Point mutations in a nanobody against a bacterial integration host factor-like domain

The target is a bacterial protein containing an integration host factor-like helix-two turn-helix domain, with the sequence: MALPTLTPEQRAEALAKAAEARKARSELLANIKAGKESIEAVLNRAKEDKTVGKTKVTQLLKAVPGLGQVKVAALMEQAGIDPDRRAAGLGDRQREALINALK

The starting binder is a nanobody (VHH): QVQLVESGGGLVQAGGSLRLSCAASGSIGGFLAMGWYRQAPGKQRELVAVITSRGTPYYADSVEGRSTISSDNAKNTVYLQLSSLKPEDTAVYYCNALELNYGYPGIFLDYWGQGTQVTVSS

Co-folded model of the target and the binder:
């Protein structure tokens, strides 16, 4: 089995893209915390927005002011959502259940 | 109106055990979660244990391994068993119940009891 060999330029590009992805997620969570984006708007674009879609649902919910560990856990259980679920993996009913509880 | 009534507090020797009970009345629906918080003199109220409607418990690190939370859904009652009590467990223990407000978005309804004193002497 041969592993791909990256040039120094390809390695630098891959690291830059990873850093950009981490920054985008951090800004998304900060915007939710600040009230600049509603959780409804965020969840509704999860299948089209790669930053949202790759983020764990628990992480998105914990960014909402007033939602601590207990409330997030209880909401996830009520909606039948696995704790490790990413937002793009939410079914329509699961997404609607979260939005209805929070909108 | 929802009312939470705690019982089971009191004075106990270090190393002893207590069982706290909290009975809820006035609810027209089931709670999403019920649990216990505590507040020692000069400190902020902190989580002790909570149990969700599906029976999943969560414990603060300070009591994990020496506490058990359970519920009796038929009686709308939650129990907290504390063992191996230490003087630092001395606090007022408050029952909490969490309800989801389906009528107005973004609002949880937290209900609190009046608290029960637990004092652990050495």
């Amino acid at each position: 089995m041969a592993l791909p060999t990256l040039t120094p330029e390809q390695r630098a590009e891959a690291l830059a893209k990873a850093a950009e992805a981490r920054k985008a997620r951090s800004e998304l969570l900060a915007n939710i915390k600040a009230g600049k984006e509603s959780i409804e708007a965020v969840l509704n674009r999860a299948k089209e927005d790669k930053t949202v879609g790759k983020t764990k649902v628990t992480q998105l919910l914990k960014a909402v002011p007033g939602l601590g560990q207990v409330k997030v856990a209880a909401l996830m259980e009520q909606a039948g959502i696995d704790p490790d679920r990413r937002a793009a993996g939410l079914g329509d009913r699961q997404r609607e259940a979260l939005i209805n509880a929070l909108k | 109106q929802v009312q939470l009534v705690e019982s089971g507090g009191g004075l106990v020797q270090a190393g002893g055990s207590l069982r706290l009970s909290c009975a809820a009345s006035g609810s027209i629906g089931g709670f999403l979660a019920m649990g216990w918080y505590r507040q020692a003199p000069g400190k902020q109220r902190e989580l002790v244990a909570v149990i969700t409607s599906r029976g999943t418990p969560y414990y603060a690190d300070s009591v994990e391994g020496r506490s058990t939370i359970s519920s009796d859904n038929a009686k709308n009652t939650v129990y907290l068993q504390l063992s191996s009590l230490k003087p630092e467990d001395t606090a007022v223990y408050y029952c909490n119940a969490l309800e989801l407000n389906y009528g107005y978005p973004g609002i949880f309804l937290d209900y609190w009891g009046q608290g029960t004193q637990v004092t652990v002497s050495s």

The site comprises a loop from Val64 to Leu67 of the target, a helical stretch from Gln69 to Gln78, and the chain end from Asn100 to Lys103. Both chains are numbered sequentially, without antibody numbering. All structures, gains, losses and neutral results below are computed rather than measured. Each round mutates the baseline, the best binder so far, which at the outset has no reliably modelled position on the target.

In round 1, the prediction for Ala33→Asp + Val50→Phe + Thr52→Lys is worse binding. Small side chains in the binder's CDR1 and CDR2 loops become charged or bulky. Neither design docks convincingly, so no contact explains the decline.

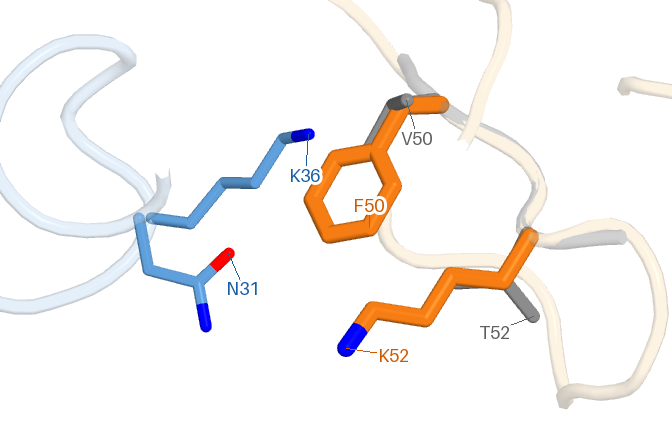
Thr52→Lys and Val50→Phe near target Asn31 and Lys36, with the old binder overlaid on the new pose; in close-ups, old side chains are gray, new ones orange and target residues blue. Each close-up shows one of several predicted models, with close polar atoms joined by dashes; only those that persist from model to model count as bonds in the text.

In round 2, Thr52→Ala + Tyr58→Ile appears unfavorable to predicted binding. CDR2 loses a hydroxyl group and a phenol ring, but placement stays uncertain and the two effects cannot be separated.

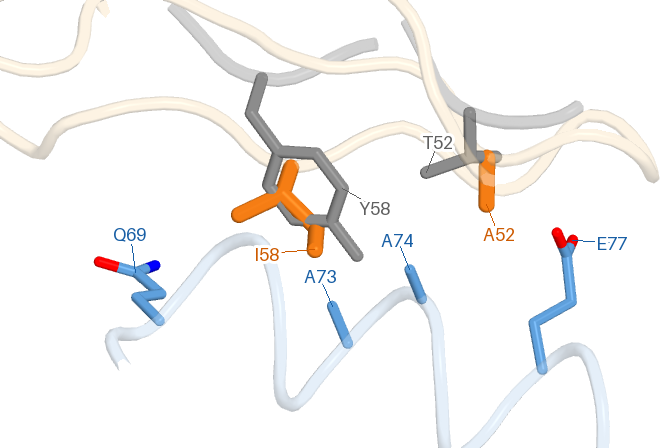
Tyr58→Ile and Thr52→Ala with target Gln69, Ala73, Ala74 and Glu77.

When introduced in round 3, Thr56→His + Leu100→Arg + Pro105→Trp impairs modelled binding. Larger side chains in CDR2 and CDR3, one positively charged, yield no dependable interface to interpret.

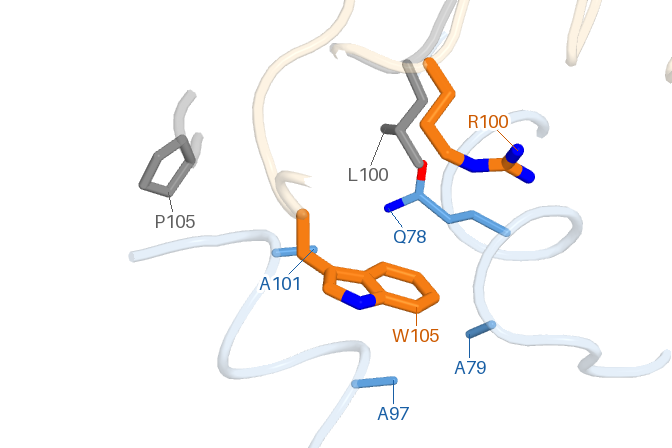
Pro105→Trp and Leu100→Arg near target Gln78, Ala97 and Ala101, with the old binder overlaid on the new pose.

With Leu32→Phe + Phe108→Tyr + Asp110→Trp in round 4, predicted binding moves downward. The added aromatic bulk in CDR1 and CDR3 leaves the binding mode unresolved.

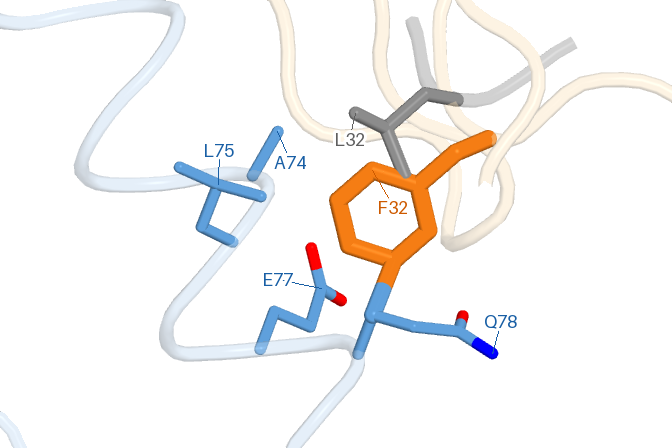
Leu32→Phe with target Ala74, Leu75, Glu77 and Gln78.

For Gly103→Asp in round 5, the computed result is worse. Aspartate adds negative charge to CDR3 and allows fewer backbone shapes than glycine, but without a credible complex the cause is unknown.

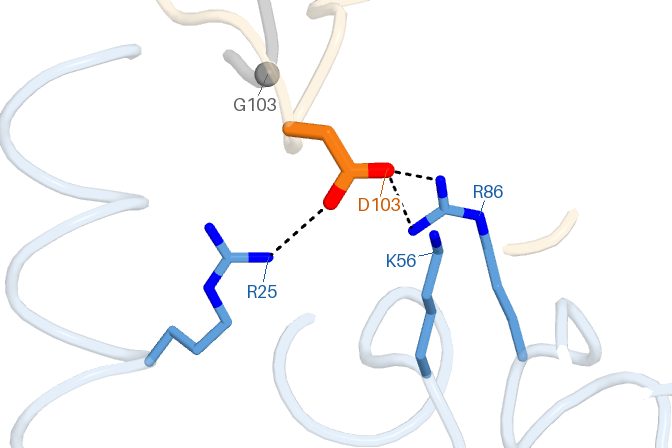
Gly103→Asp near target Arg25, Lys56 and Arg86, with the old binder overlaid on the new pose.

In round 6, Phe108→Arg seems detrimental to modelled binding. A hydrophobic CDR3 ring becomes a flexible cation, and no contacts can be assigned to either.

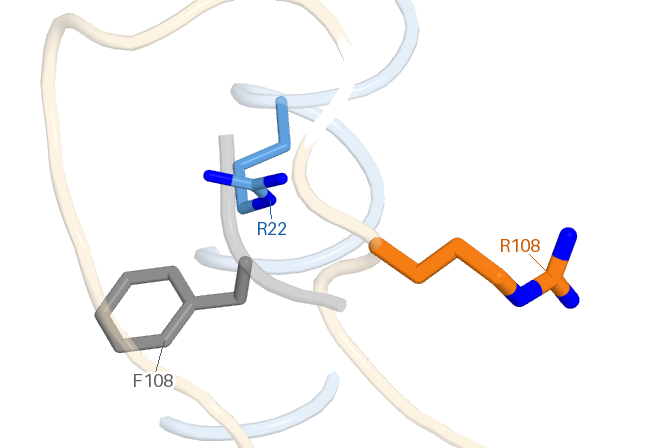
Phe108→Arg near target Arg22, with the old binder overlaid on the new pose.

Introducing Thr52→Ser + Phe108→Glu in round 7 weakens predicted binding. Binder position 108 now carries a negative charge and position 52 loses a methyl group, again with no trustworthy placement. The starting design remains the baseline.

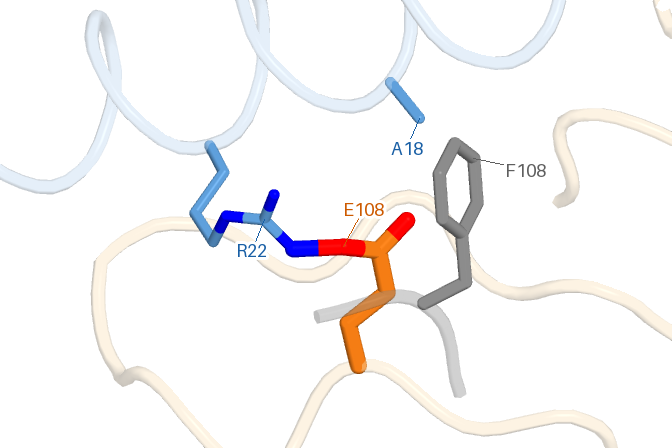
Phe108→Glu near target Ala18 and Arg22, with the old binder overlaid on the new pose.

With Tyr58→Ile + Tyr104→Arg in round 8, predicted binding rises sharply. A defined complex emerges, in which CDR2's Ile58 rests against target Gln69, while CDR3's Arg104 has no persistent partner. A compact aliphatic side chain may fit this helix face better than tyrosine. However, Ile58 was also in the losing pair of round 2, so it cannot take sole credit. Both mutations enter the baseline.

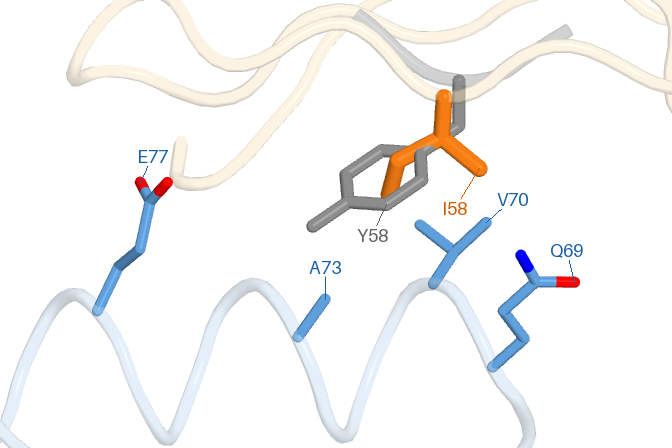
Tyr58→Ile with target Gln69, Val70, Ala73 and Glu77.

For Ile107→Gly in round 9, the prediction is better binding. The CDR3 isoleucine had no stable contact, and the glycine only grazes target Ala101, while binder Gly106 loses a backbone hydrogen bond to that residue. These contacts do not explain the gain, though glycine may let the loop settle more comfortably. The mutation is retained.

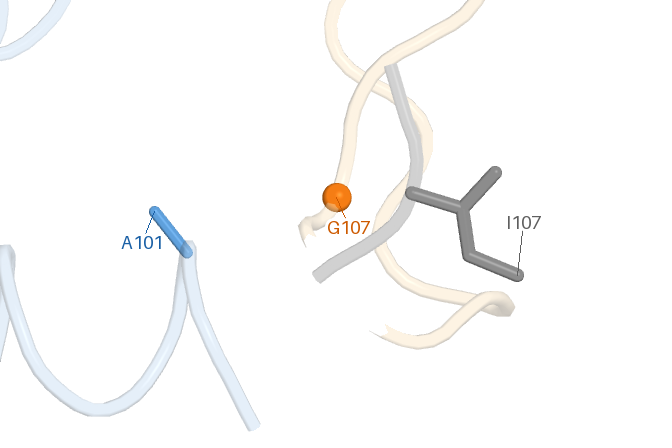
Ile107→Gly with target Ala101.

In round 10, Leu100→Ile + Asp110→Trp appears strongly unfavorable to predicted binding. In CDR3, Leu100 brushed target Gln78 and Ala101, whereas isoleucine packs against Gln78. Trp110 lies against target Val70 and Lys71, but the aspartate's salt bridge to Lys71 disappears, as does the contact of framework Leu47 with target Val70. The new packing apparently fails to offset these losses, although neither mutation is isolated. The pair is discarded.

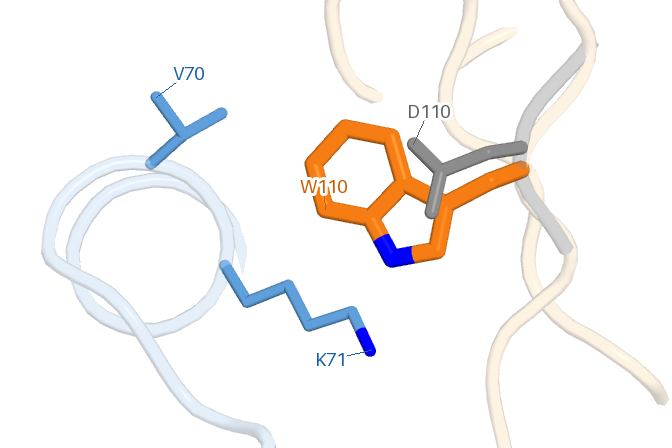
Asp110→Trp with target Val70 and Lys71.

When introduced in round 11, Arg54→His + Thr56→His + Leu98→Trp has essentially no effect on modelled binding. In CDR2, His54 still lies against target Glu77 but loses the arginine's hydrogen bond to its backbone. His56 keeps the threonine's hydrogen bond to Glu77 and adds packing. In CDR3, Trp98 extends the leucine's contact with target Lys71 to Ala74, binder Pro105 meets target Lys103, and binder Gly106 gains a backbone hydrogen bond to target Leu102. Gains and losses may cancel, and the baseline stands.

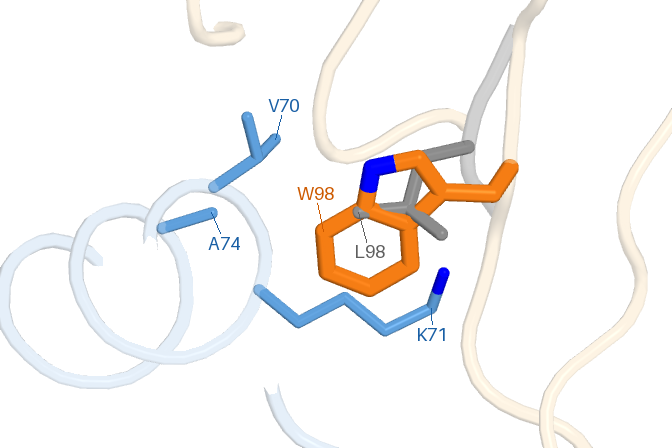
Leu98→Trp with target Val70, Lys71 and Ala74.

With Thr52→Ala + Pro57→Leu + Gly106→Met in round 12, predicted binding moves upward. Gly106 only skimmed target Ala101, whereas methionine reaches target Val64, Gly66, Leu67 and Leu102, a nonpolar patch suited to its flexible, hydrophobic side chain. Ala52 gives up the threonine's hydrogen bond and packing with target Glu77, and only lightly touches it and Ala74. Glu77 instead gains hydrogen bonds from the side chain of binder Ser53 and the backbones of Ser53 and Arg54. Binder position 57 has no lasting contact before or after, and the salt bridge from binder Asp110 to target Lys71 is lost. Both the new packing and the rearranged hydrogen bonds plausibly contribute. All three mutations are carried forward.

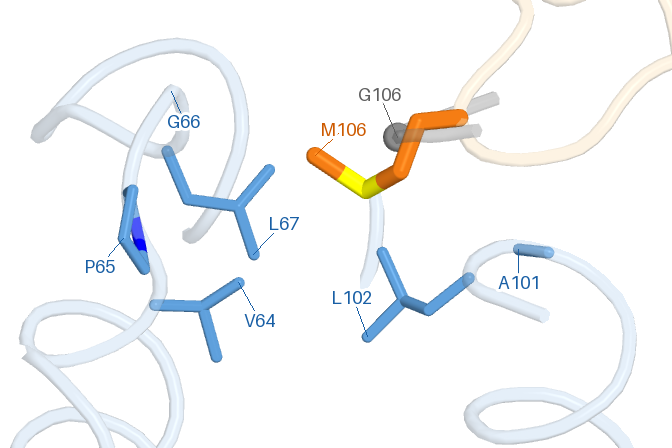
Gly106→Met with target Val64, Gly66, Leu67 and Leu102.

For Ser53→Ala in round 13, the computed result is about the same. The CDR2 hydroxyl's hydrogen bond to target Glu77 goes, but the backbone bond persists, suggesting that the main chain is sufficient here. The baseline keeps serine.

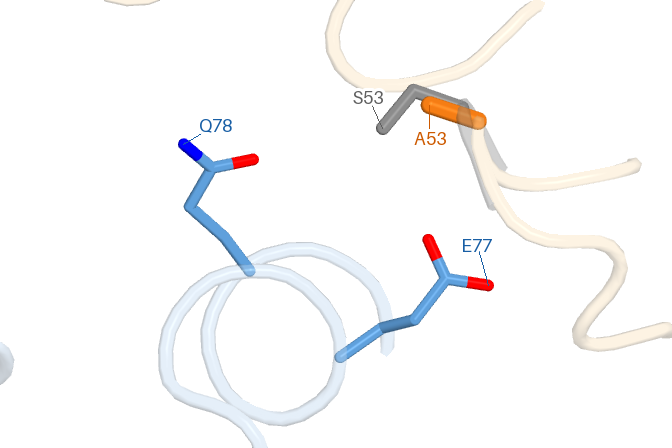
Ser53→Ala with target Glu77 and Gln78.

In round 14, Phe108→Arg seems highly unfavorable to modelled binding. The baseline's ring sits among target Leu67, Lys71, Leu75 and Leu102, and with arginine the binder can no longer be placed reliably. A positive charge probably fits poorly among leucines and beside a lysine. The mutation also lost in round 6, and phenylalanine stays.

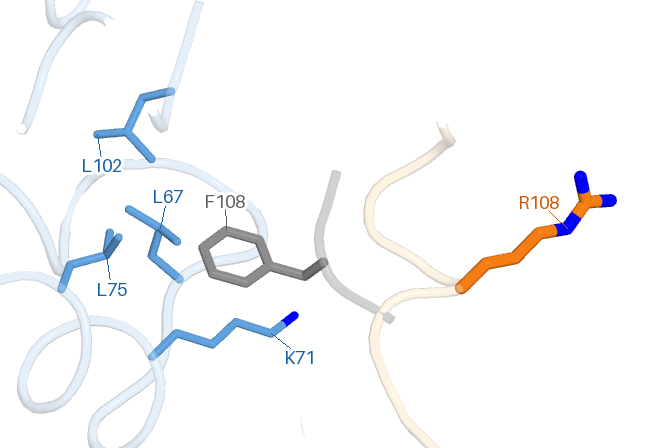
Phe108→Arg with target Leu67, Lys71, Leu75 and Leu102, with the variant overlaid on the baseline pose.

Introducing the reversion Arg104→Tyr in round 15 impairs predicted binding. Neither side chain holds a target contact, yet binder Met106 and Phe108 both lose their packing with target Leu102. The salt bridge from binder Asp110 to target Lys71 returns, evidently without compensating. Arginine may therefore help indirectly, through the shape of CDR3, and it is kept.

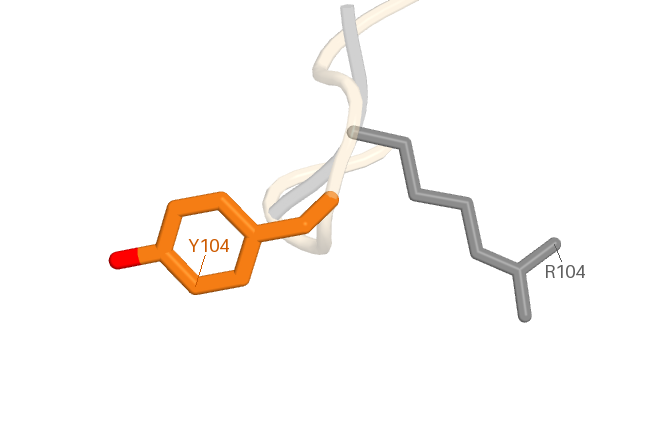
Arg104→Tyr, with no target residue close enough to draw.

With Val50→Phe + Arg54→Ser + Asp110→Gln in round 16, predicted binding falls steeply. In the baseline, Val50 packs against target Val70, Arg54 lies along target Glu77 and Gln78 with a backbone hydrogen bond to Glu77, and Asp110 just reaches target Lys71. The variant has no credible binding mode and is dropped. Phenylalanine may crowd Val70, or serine may be too short to replace the arginine's packing, but the causes are not separable.

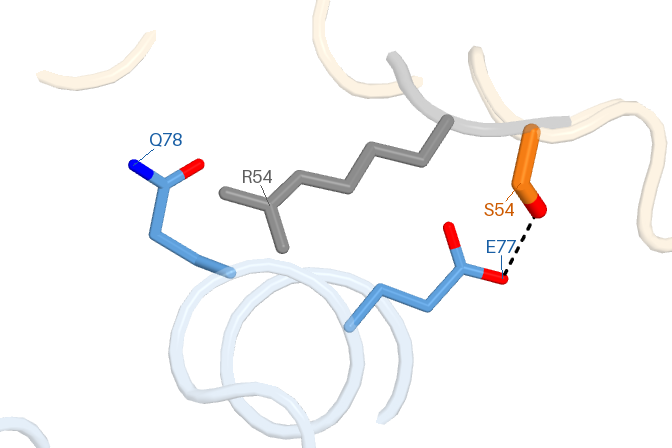
Arg54→Ser with target Glu77 and Gln78.

For Ile58→Leu in round 17, the prediction is little or no difference. Both isomers pack against target Gln69, Val70 and Ala73, so aliphatic character and size seem to matter more than branching. Isoleucine remains.

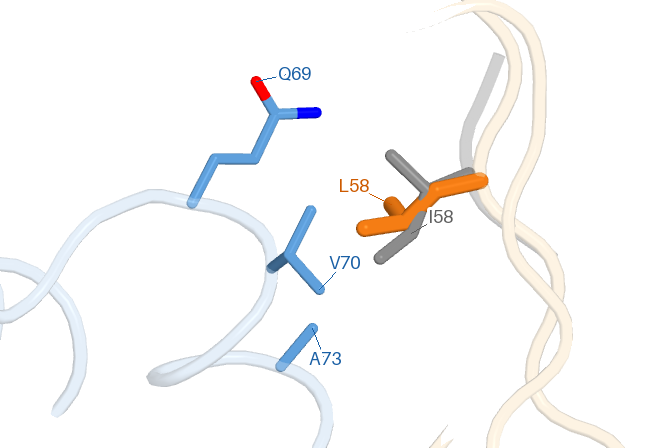
Ile58→Leu with target Gln69, Val70 and Ala73.

In round 18, Ala33→Leu + Ala52→Asn appears very unfavorable to modelled binding. Both binder alanines lightly touch target Ala74, and Ala52 also grazes Glu77. With the larger residues, no dependable complex forms. There may be little room where CDR1 and CDR2 approach the helix, though either mutation could be responsible. The alanines stay.

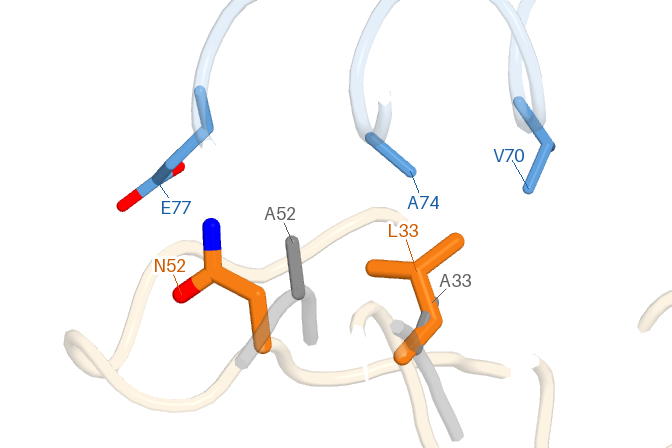
Ala33→Leu and Ala52→Asn with target Val70, Ala74 and Glu77.

When introduced in round 19, Arg54→Lys + Leu98→Arg + Tyr102→Phe greatly impairs predicted binding. In the baseline, Arg54 engages target Glu77 and Gln78, Leu98 packs against target Lys71, and Tyr102 against target Ala101. The variant loses any reliable placement and is rejected. Repulsion between binder Arg98 and target Lys71 is a plausible cause, but the two more conservative mutations cannot be excluded.

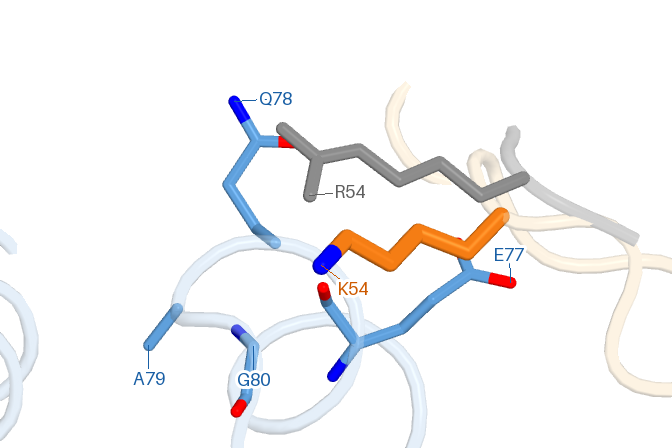
Arg54→Lys with target Glu77, Gln78, Ala79 and Gly80, with the variant overlaid on the baseline pose.

The best design is the baseline from round 12, carrying Thr52→Ala + Pro57→Leu + Tyr58→Ile + Tyr104→Arg + Gly106→Met + Ile107→Gly. It is predicted to bind far better than the start, with moderate confidence in the modelled interface.

Its sequence is: QVQLVESGGGLVQAGGSLRLSCAASGSIGGFLAMGWYRQAPGKQRELVAVIASRGTLIYADSVEGRSTISSDNAKNTVYLQLSSLKPEDTAVYYCNALELNYGRPMGFLDYWGQGTQVTVSS

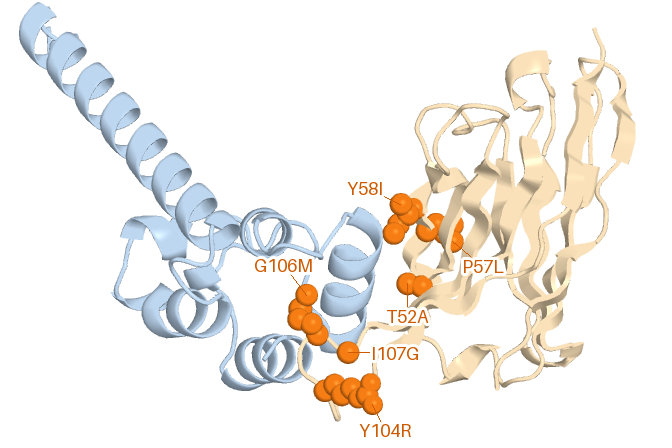
The final complex, with the target pale blue, the binder pale orange and side chains that differ from the start as orange spheres.

Overall, the predictions favor a binder that covers the target's hydrophobic patch with CDR3. Phe108 supplies an aromatic ring against target Leu67, Lys71, Leu75 and Leu102, and Met106 a long nonpolar side chain against target Val64, Gly66, Leu67 and Leu102. Arginine at binder position 104 and glycine at 107 are favored despite little direct contact. Around them, binder Leu98 packs against target Lys71, Leu100 and Tyr102 against target Ala101, and Pro105 against target Lys103.

Along the helix, the models favor isoleucine or leucine at binder position 58, with Leu47 and Val50 also covering target Val70, and Leu32 meeting target Ala74 and Gln78. Target Glu77 is the polar anchor, hydrogen-bonded by the backbone of binder residues 53 to 56 and the hydroxyls of Thr56 and Ser53, the latter dispensable.

The clearest thing to avoid is arginine in place of binder Phe108. Evidence from combined mutations also argues, less firmly, against larger residues at binder positions 33, 50 and 52, positive charge at 98 and tryptophan at 110. A salt bridge to target Lys71 appears optional, and the predictions do not favor regaining it at the expense of packing against target Leu102.